Side-chain replacements in an antibody Fv designed against a GspH domain protein

A cysteine at the very end of the target chain marks one edge of the binding site, beside strands that display two arginines and a lysine. The target is a general secretion pathway GspH domain-containing protein from Planctobacterium marinum. All structures and binding effects described here are computed, not measured.

Target sequence: MELNEERKLRGATEGAYFFLQQAKSEAITQATDITVDLVQGDSWCLGINDSGSCSCNISSSCTVNGIEMVFNYEDYPEVSMSDLTFGDSDQTSFDGVRGIASGNSGSFILSNSDTEAKVLLSNMGRARICVVSGSLGNYPSC

Starting antibody Fv: VH: EVQLVESGGGLVQPGGSLRLSCAASGFTSLNSEMHWVRQAPGKGLEWVGLIIPYNGETIYDPKFQDRATISADNSKNTAYLQMNSLRAEDTAVYYCARNYDFSLRYWGQGTLVTVSS VL: DIQMTQSPSSLSASVGDRVTITCRASRDEEDIWNWYQQKPGKAPKVLIYYDDFRLEGVPSRFSGSGSGTDYTLTISSLQPEDFATYYCLQRNSQRATFGQGTKVEIK

Backbone model:
């Protein structure tokens, strides 16, 4: 039997990381700029949009080829997001040529009662996970 | 507040050894990396190696692999650098530094080791 | 075997000038880049971490940028307190390597 809370935080953290990688891949594959919107708190989300800005907490606002692309708190009820630091508007983007996160590096923390994990994204479009407090698999300490 | 204090510097004869200590306080994470960095007088920074105190894992710059040993005593929140077979070019200020967010965020003030005959 | 070169080794500039310092690695292994400032008699301090993140309290005139194997620290408007030596650090899970340093003199 494995710890359910550790699995949920790991799933949320890795899921958010892979969602950012998917946004980068979509930008390169479709040769178009891809916007990522983020909302923190207990009802957190990330949303991907291929036609400019969107709001990931508004239904059907974040879409790629007309299909909603959102990753959110609903499968992770004990996980919250905090310390969101992307640009002026809690958004970042990946350009359609190299998948560079133009203009906005940033980070956020996903946490449960025991553990805080940080996801960082540089302006080069490179994301990594580190652990602020507690432990999460084999990820390094921040 | 995080503080790092190096000690154990001083005058050493060629062929001798050094054993430096880096006492850490004010930091709650026990699994962050502790690094050793040195700087010869008038020269640049040179990375020696690191330890991850919670599991004892060490990594060294190949230049020092044969002569250096980094260790930790978690009950004292202290890391150590042992170097053997010292030469004049090992004369340097030795710093310890603690990682945060993939950077050497916290530094001690350094301890000078002089290797002179 | 990764070679790293920091340039220039020194420079002189006037207050208000734009200063650019570059580090280059021989190949791209998705390494992490930091920039450190060191004043005489002091330990280094980090200015820029994880490619382009600016540490809290570091003035906005400092910025980091890069592409592939080339990374740059820019000081957009040099101030008298920016007299120092600057070092890049490239690292991953297996190693860390400092650049050779750039001494910035204000004239």
């Amino acid at each position: 039997m494995e710890l359910n809370e550790e699995r949920k935080l790991r799933g949320a953290t890795e899921g958010a990381y892979f969602f950012l990688q998917q946004a980068k891949s979509e930008a390169i594959t479709q040769a178009t700029d891809i916007t990522v919107d983020l909302v923190q708190g207990d009802s957190w989300c990330l949303g991907i949009n291929d036609s400019g800005s969107c709001s990931c907490n508004i239904s059907s606002s974040c879409t790629v080829n007309g299909i909603e692309m959102v990753f959110n708190y609903e499968d992770y009820p004990e996980v919250s997001m905090s310390d969101l630091t992307f640009g002026d508007s809690d958004q970042t983007s990946f350009d359609g040529v190299r998948g560079i996160a133009s203009g906005n590096s940033g980070s956020f923390i996903l946490s449960n009662s025991d553990t805080e994990a940080k996801v960082l994204l540089s302006n080069m479009g490179r994301a990594r996970i580190c652990v602020v407090s507690g432990s999460l698999g084999n990820y390094p300490s921040c | 507040e995080v503080q790092l204090v190096e000690s154990g510097g001083g005058l050493v004869q060629p062929g001798g050894s050094l054993r430096l200590s880096c006492a850490a306080s004010g930091f709650t994470s026990l699994n962050s990396e502790m690094h050793w960095v040195r700087q010869a007088p008038g020269k640049g920074l040179e990375w020696v190696g690191l330890i991850i105190p919670y599991n004892g894992e060490t990594i060294y710059d190949p230049k020092f692999q044969d002569r250096a040993t980094i260790s930790a005593d978690n009950s004292k929140n202290t890391a150590y650098l042992q170097m053997n077979s010292l030469r004049a070019e090992d004369t340097a200020v030795y710093y310890c530094a603690r990682n945060y967010d993939f950077s050497l965020r916290y530094w001690g003030q350094g301890t000078l080791v002089t290797v002179s005959s | 075997d990764i070679q790293m070169t920091q340039s220039p080794s020194s420079l002189s500039a006037s207050v208000g000038d734009r200063v650019t310092i570059t580090c280059r690695a021989s190949r791209d292994e998705e390494d992490i880049w930091n920039w450190y400032q060191q004043k005489p008699g002091k330990a280094p301090k980090v200015l820029i971490y994880y490619d382009d993140f600016r540490l809290e309290g570091v003035p906005s005139r400092f910025s980091g940028s890069g592409s592939g194997t080339d990374y740059t620290l820019t000081i957009s408007s040099l101030q008298p307190e920016d007299f120092a030596t600057y070092y890049c650090l490239q690292r991953n899970s297996q190693r860390a390597t400092f650049g050779q340093g750039t001494k910035v003199e204000i004239k």

Numbering is sequential along each chain. Antibody residues are marked heavy or light, and unmarked residues belong to the target. Initially, the third heavy loop meets Cys142 and its surroundings, while the first and second light loops cover Ser105, Gly106 and much of the stretch from Leu120 to Arg128.

The first candidate combines heavy E33D and N99Q with light E30D and S93R. Heavy Asn99 hydrogen-bonds to the Cys142 backbone, light Glu30 bonds through its own backbone to Arg128, and the other two lack stable contacts. Against the target, this form is predicted to perform better than the starting design, and it becomes the running best. Light Asp30 adds salt bridges to Arg126 and Arg128, while heavy Gln99 adds packing on Cys142 and a bond to the Ser141 backbone. Heavy Asp33 only grazes Ser141, and light Arg93 stays free. The shorter acid may fit the arginines better and the longer amide reach farther, but their contributions cannot be separated.

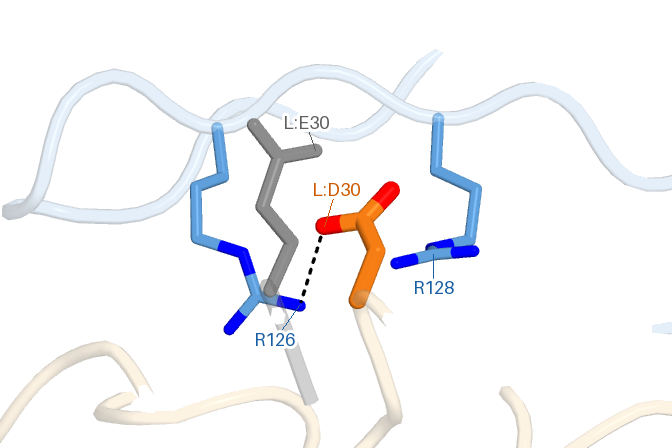
Light E30D with target Arg126 and Arg128, showing the old side chain in gray, the new one in orange and target residues in blue. The close-ups each come from a single predicted structure, whose polar contacts are dashed; some don't hold up in repeat predictions, and the text doesn't count them.

The next candidate carries light Y50I and D52Q. Light Tyr50 rests against Leu120, Ser122 and Arg128 and bonds to the Arg126 backbone, while light Asp52 hydrogen-bonds to Ser105 and the Asn123 backbone. The predicted effect on binding is strongly negative. No reliable bound arrangement emerges, so blaming the lost ring or the altered polar group is conjecture.

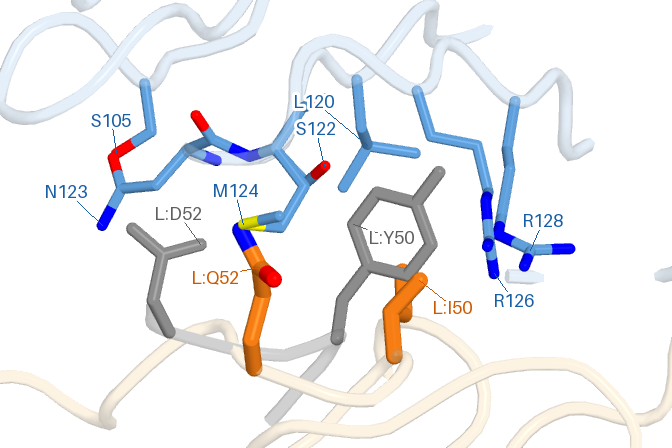
Light Y50I and D52Q with target Ser105, Leu120, Asn123 and Arg128.

Heavy S29G and D101Q change a serine that skims Val132 and Ser133 and an aspartate that forms a salt bridge with Lys118 and a backbone bond with Cys142. The variant shows a large loss of predicted affinity. Its position on the target is uncertain. Neutralizing the partner of Lys118 is a plausible cause, although glycine could also loosen the first heavy loop.

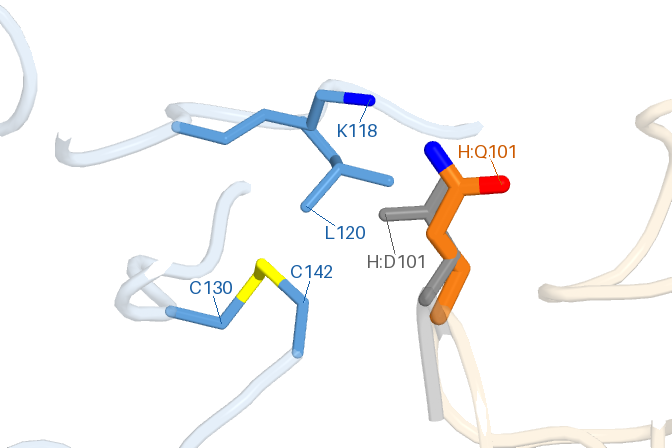
Heavy D101Q with target Lys118, Leu120, Cys130 and Cys142.

Light Y50E, alone, puts an acid in place of the ring lying against Leu120, Ser122 and Arg128. Modelled binding trails that of the running best by a wide margin. The glutamate forms a salt bridge with Arg128 but gives up Leu120, Ser122 and the bond to Arg126. An added charge pair apparently cannot replace broad aromatic packing, even on this basic surface.

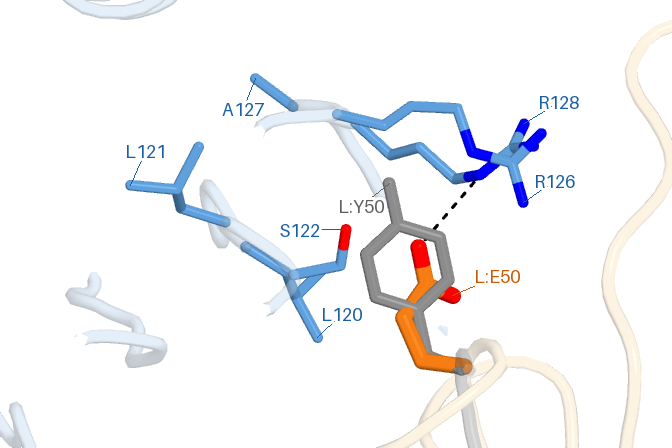
Light Y50E with target Leu120, Ser122, Arg126 and Arg128.

Light D31S alters a residue that bonds to Arg126 only through its own backbone. This form is predicted to perform better than the running best and is carried forward. Serine keeps the bond, light Tyr50 gains packing on Leu121, and light Asp51 loses its Ser122 contacts and its packing on Arg126. These shifts do not clearly explain the gain, though removing an unpaired charge from a very acidic loop may ease repulsion.

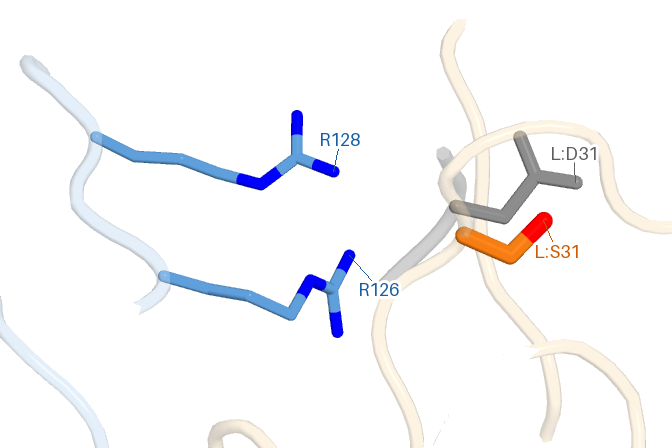
Light D31S with target Arg126 and Arg128.

Heavy N31D comes together with light I32V, D51L and F53I. Heavy Asn31 contacts Val132, Ser133, Gly134 and Ser141. Light Ile32 leans on Arg128, light Asp51 pairs with Arg126, and light Phe53 covers Ser105, Gly106, Leu120 and Leu121. The computed effect on binding is negative. Heavy Asp31 and light Val32 scarcely reach the target, light Leu51 touches Arg126 without a salt bridge, and light Ile53 meets only Ser105 and Ser122. Any of these losses could contribute.

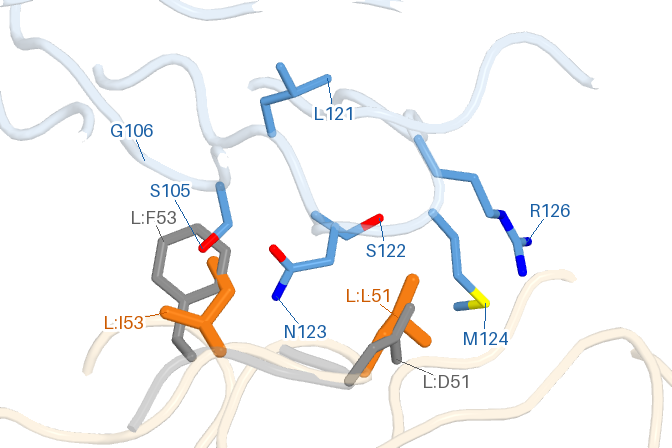
Light F53I and D51L with target Ser105, Gly106, Ser122 and Arg126.

Heavy N31D and light I32V return, now with heavy S29F at the margin near Val132 and heavy Q99P, which replaces a glutamine bonded to the Cys142 backbone. The result is a large loss of predicted affinity. Proline hardly reaches Cys142, heavy Asp31 retains only Ser133, and heavy Phe29 finds no lasting partner, while light Val32 still meets Arg128. Lost hydrogen bonds and a proline-constrained loop are likely explanations, neither tested alone.

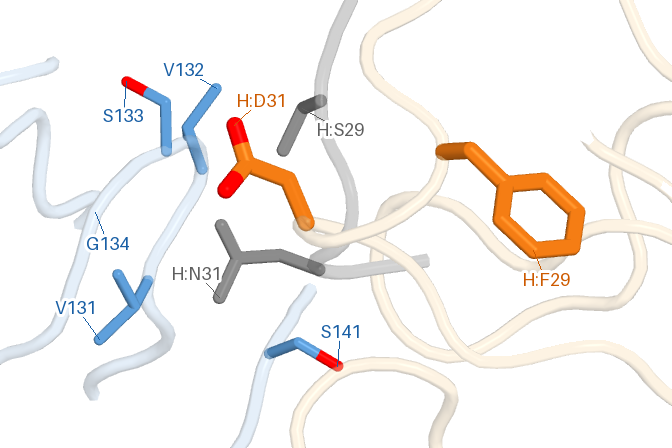
Heavy N31D and S29F with target Val132, Ser133, Gly134 and Ser141.

Heavy F102I and light I32Q replace two side chains that lie against Arg128, with the phenylalanine also covering Cys130 and Pro140. Predicted binding falls far behind that of the running best. The complex cannot be modelled with confidence, but removing a ring and making a nonpolar contact polar may undo the packing around the arginine.

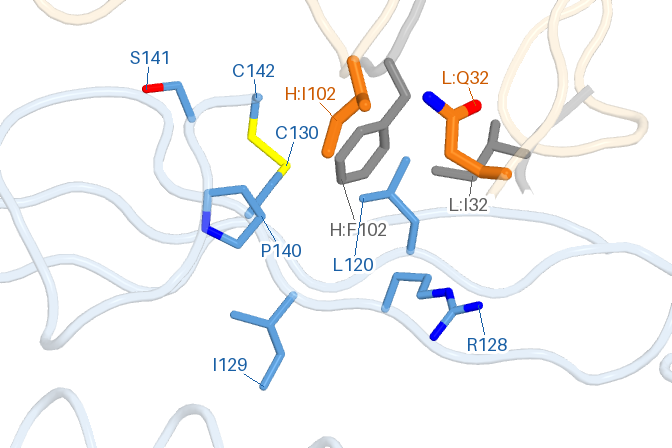
Heavy F102I and light I32Q with target Arg128, Cys130 and Pro140.

Heavy S29F is next paired with heavy Y54S. The original serine brushes Val132 and Ser133, and the tyrosine rests on Ser135. Against the target, this form is predicted to outperform the running best, and both replacements are kept. Neither new residue makes a persistent contact, so the contacts leave the gain unexplained. It does suggest that heavy S29F was not the main liability in its earlier combination.

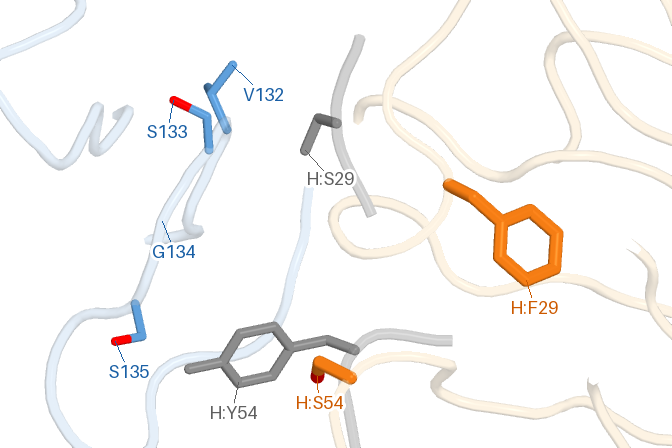
Heavy Y54S and S29F with target Val132, Ser133, Gly134 and Ser135.

Another candidate joins heavy D33W and R105Q to light S31D and I32V. Heavy Asp33 grazes Ser141, heavy Arg105 has no stable target partner, and light Ser31 and Ile32 meet Arg126 and Arg128, respectively. The expected effect on binding is strongly negative. There is no dependable structure to interpret. Reversing the favorable light D31S probably costs something, and the bulky tryptophan may add to that.

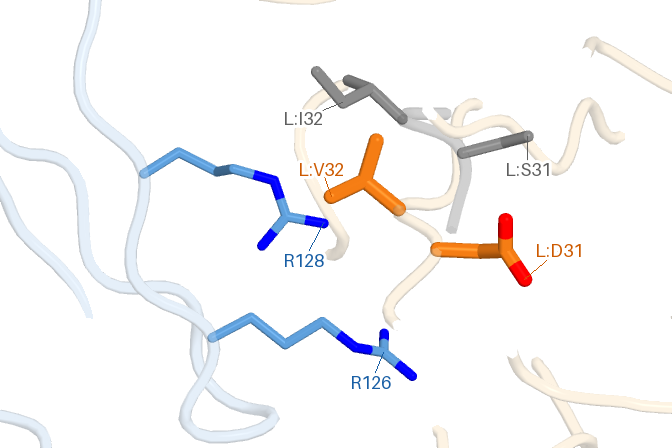
Light S31D and I32V with target Arg126 and Arg128.

Heavy D101Y is combined with light D30Y, Y50M and D52H. The outgoing residues supply, in order, the salt bridge to Lys118, the bridges to both arginines, packing across Leu120 to Ser122, and bonds to Ser105 and Asn123. Predicted affinity drops steeply. The antibody has no well-defined placement, plausibly because charge pairing and packing are disturbed together.

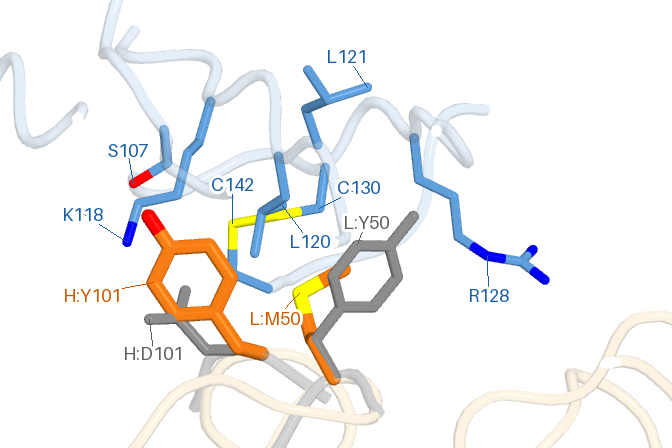
Light Y50M and heavy D101Y, laid onto the earlier design's pose, with target Lys118, Leu120, Arg128 and Cys142.

Heavy F102L changes only the ring that now sits on Cys130 and Pro140. Computed binding trails that of the running best. Leucine keeps Cys130 and the backbone bond to Cys142 and also packs against Cys142, but it misses Pro140. Heavy Tyr100 loses Cys142, and light Tyr50 loses Leu121. The flat ring seems to span this patch better than a branched side chain.

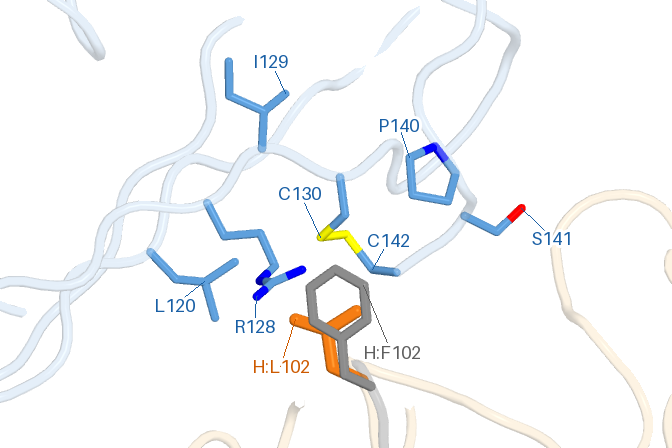
Heavy F102L with target Cys130, Pro140 and Cys142.

Light D52E lengthens the acid that hydrogen-bonds to Ser105 and Asn123 by one methylene. This form is predicted to perform far worse than the running best. Glutamate still lies against Ser122 and Asn123 and bonds to the Asn123 backbone, but the bonds to the Ser105 and Asn123 side chains disappear. Since the charge is unchanged, reach and geometry probably account for the loss.

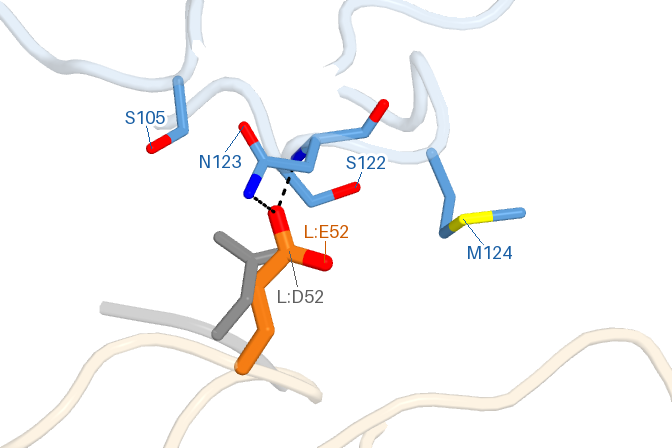
Light D52E with target Ser105, Ser122, Asn123 and Met124.

Light D51T and F53W replace an acid paired with Arg126 and the ring over Ser105, Gly106, Leu120 and Leu121. Their modelled effect on binding is strongly negative. No trustworthy pose results. Threonine cannot form the salt bridge, and tryptophan may be too large for the surface beneath it.

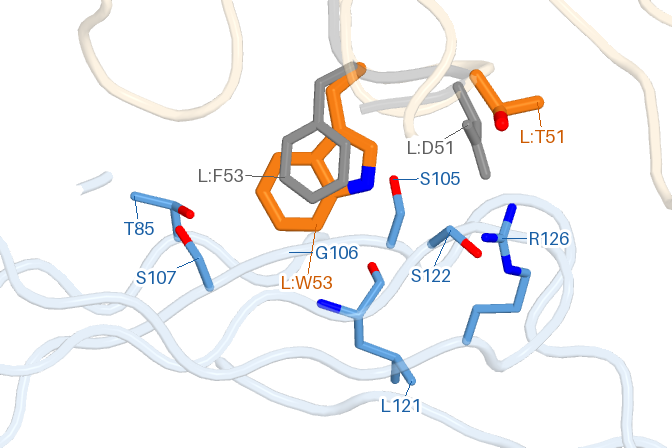
Light F53W and D51T, laid onto the earlier design's pose, with target Ser105, Gly106, Leu121 and Arg126.

Heavy Y100L and light F53L turn two rings into leucines, the first resting on Cys142 and the second on the patch around Gly106. The variant gives a large loss of predicted affinity. Heavy Leu100 makes only glancing contact with Cys142, and light Leu53 keeps Ser105 alone. Reduced coverage at either site, or both, is the likely cause.

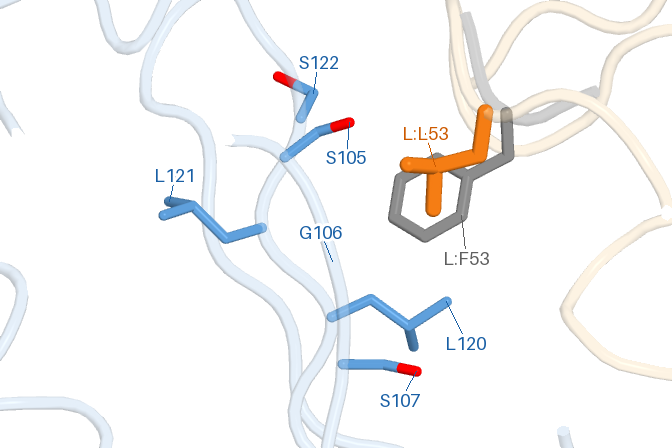
Light F53L with target Ser105, Gly106, Leu120 and Leu121.

Light Y50W enlarges the ring that contacts Leu120, Leu121, Ser122 and Arg128 and bonds to the Arg126 backbone. Predicted binding lags far behind that of the running best. Tryptophan holds only Leu120 and Arg128, and light Asp52 loses its packing on Ser122. As with glutamate, the result suggests that this position depends on the particular shape and hydroxyl of tyrosine.

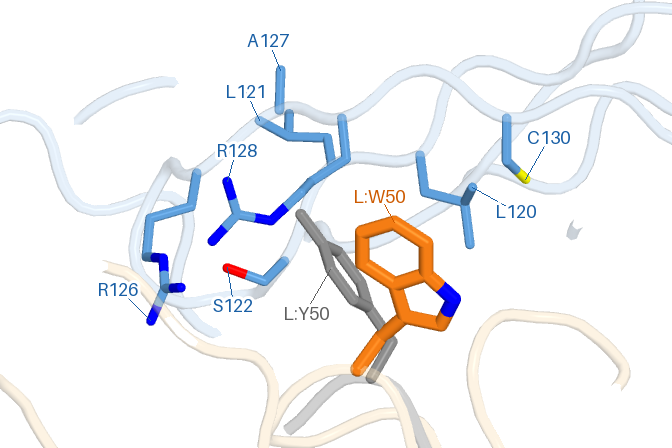
Light Y50W with target Leu120, Leu121, Ser122, Arg126 and Arg128.

Heavy Y100D and light D52Y replace the ring on Cys142 with an acid, and the acid bonded to Ser105 and Asn123 with a ring. This form is expected to perform far worse than the running best. Its binding mode is unresolved, although lost packing at one site and crowding at the other are reasonable guesses.

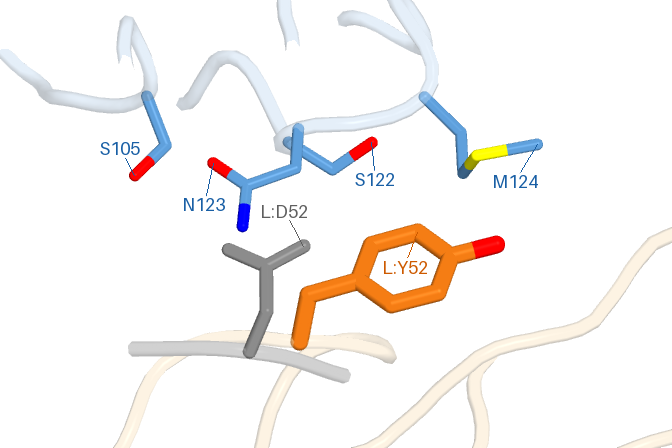
Light D52Y with target Ser105, Ser122, Asn123 and Met124.

The best design overall carries heavy S29F, E33D, Y54S and N99Q with light E30D, D31S and S93R. Its predicted binding is far better than that of the starting design, and its interface is modelled with confidence.

Final antibody Fv: VH: EVQLVESGGGLVQPGGSLRLSCAASGFTFLNSDMHWVRQAPGKGLEWVGLIIPSNGETIYDPKFQDRATISADNSKNTAYLQMNSLRAEDTAVYYCARQYDFSLRYWGQGTLVTVSS VL: DIQMTQSPSSLSASVGDRVTITCRASRDEDSIWNWYQQKPGKAPKVLIYYDDFRLEGVPSRFSGSGSGTDYTLTISSLQPEDFATYYCLQRNRQRATFGQGTKVEIK

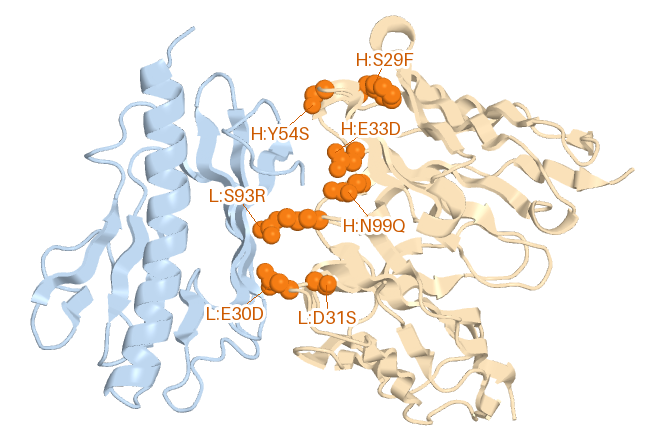
The whole final complex, with the target in pale blue, the antibody in pale orange and side chains that differ from the start as orange spheres.

The predictions favor closely fitted aromatic rings flanked by short acids. Single replacements give the firmest support to light Tyr50 across Leu120 to Ser122 and Arg128, light Asp52 at Ser105 and Asn123, and heavy Phe102 on Cys130 and Pro140. They also favor serine over aspartate at light position 31, where only the backbone engages Arg126.

With less certainty, combined replacements support aspartates at light positions 30 and 51 for the arginines and at heavy position 101 for Lys118. They likewise support nonpolar packing by light Ile32 and Phe53, with the amide of heavy Gln99 and the ring of heavy Tyr100 beside Cys142. The predictions argue against trading the central rings for aliphatic or larger side chains, lengthening light Asp52, removing paired charges, or buying a new salt bridge at the cost of packing.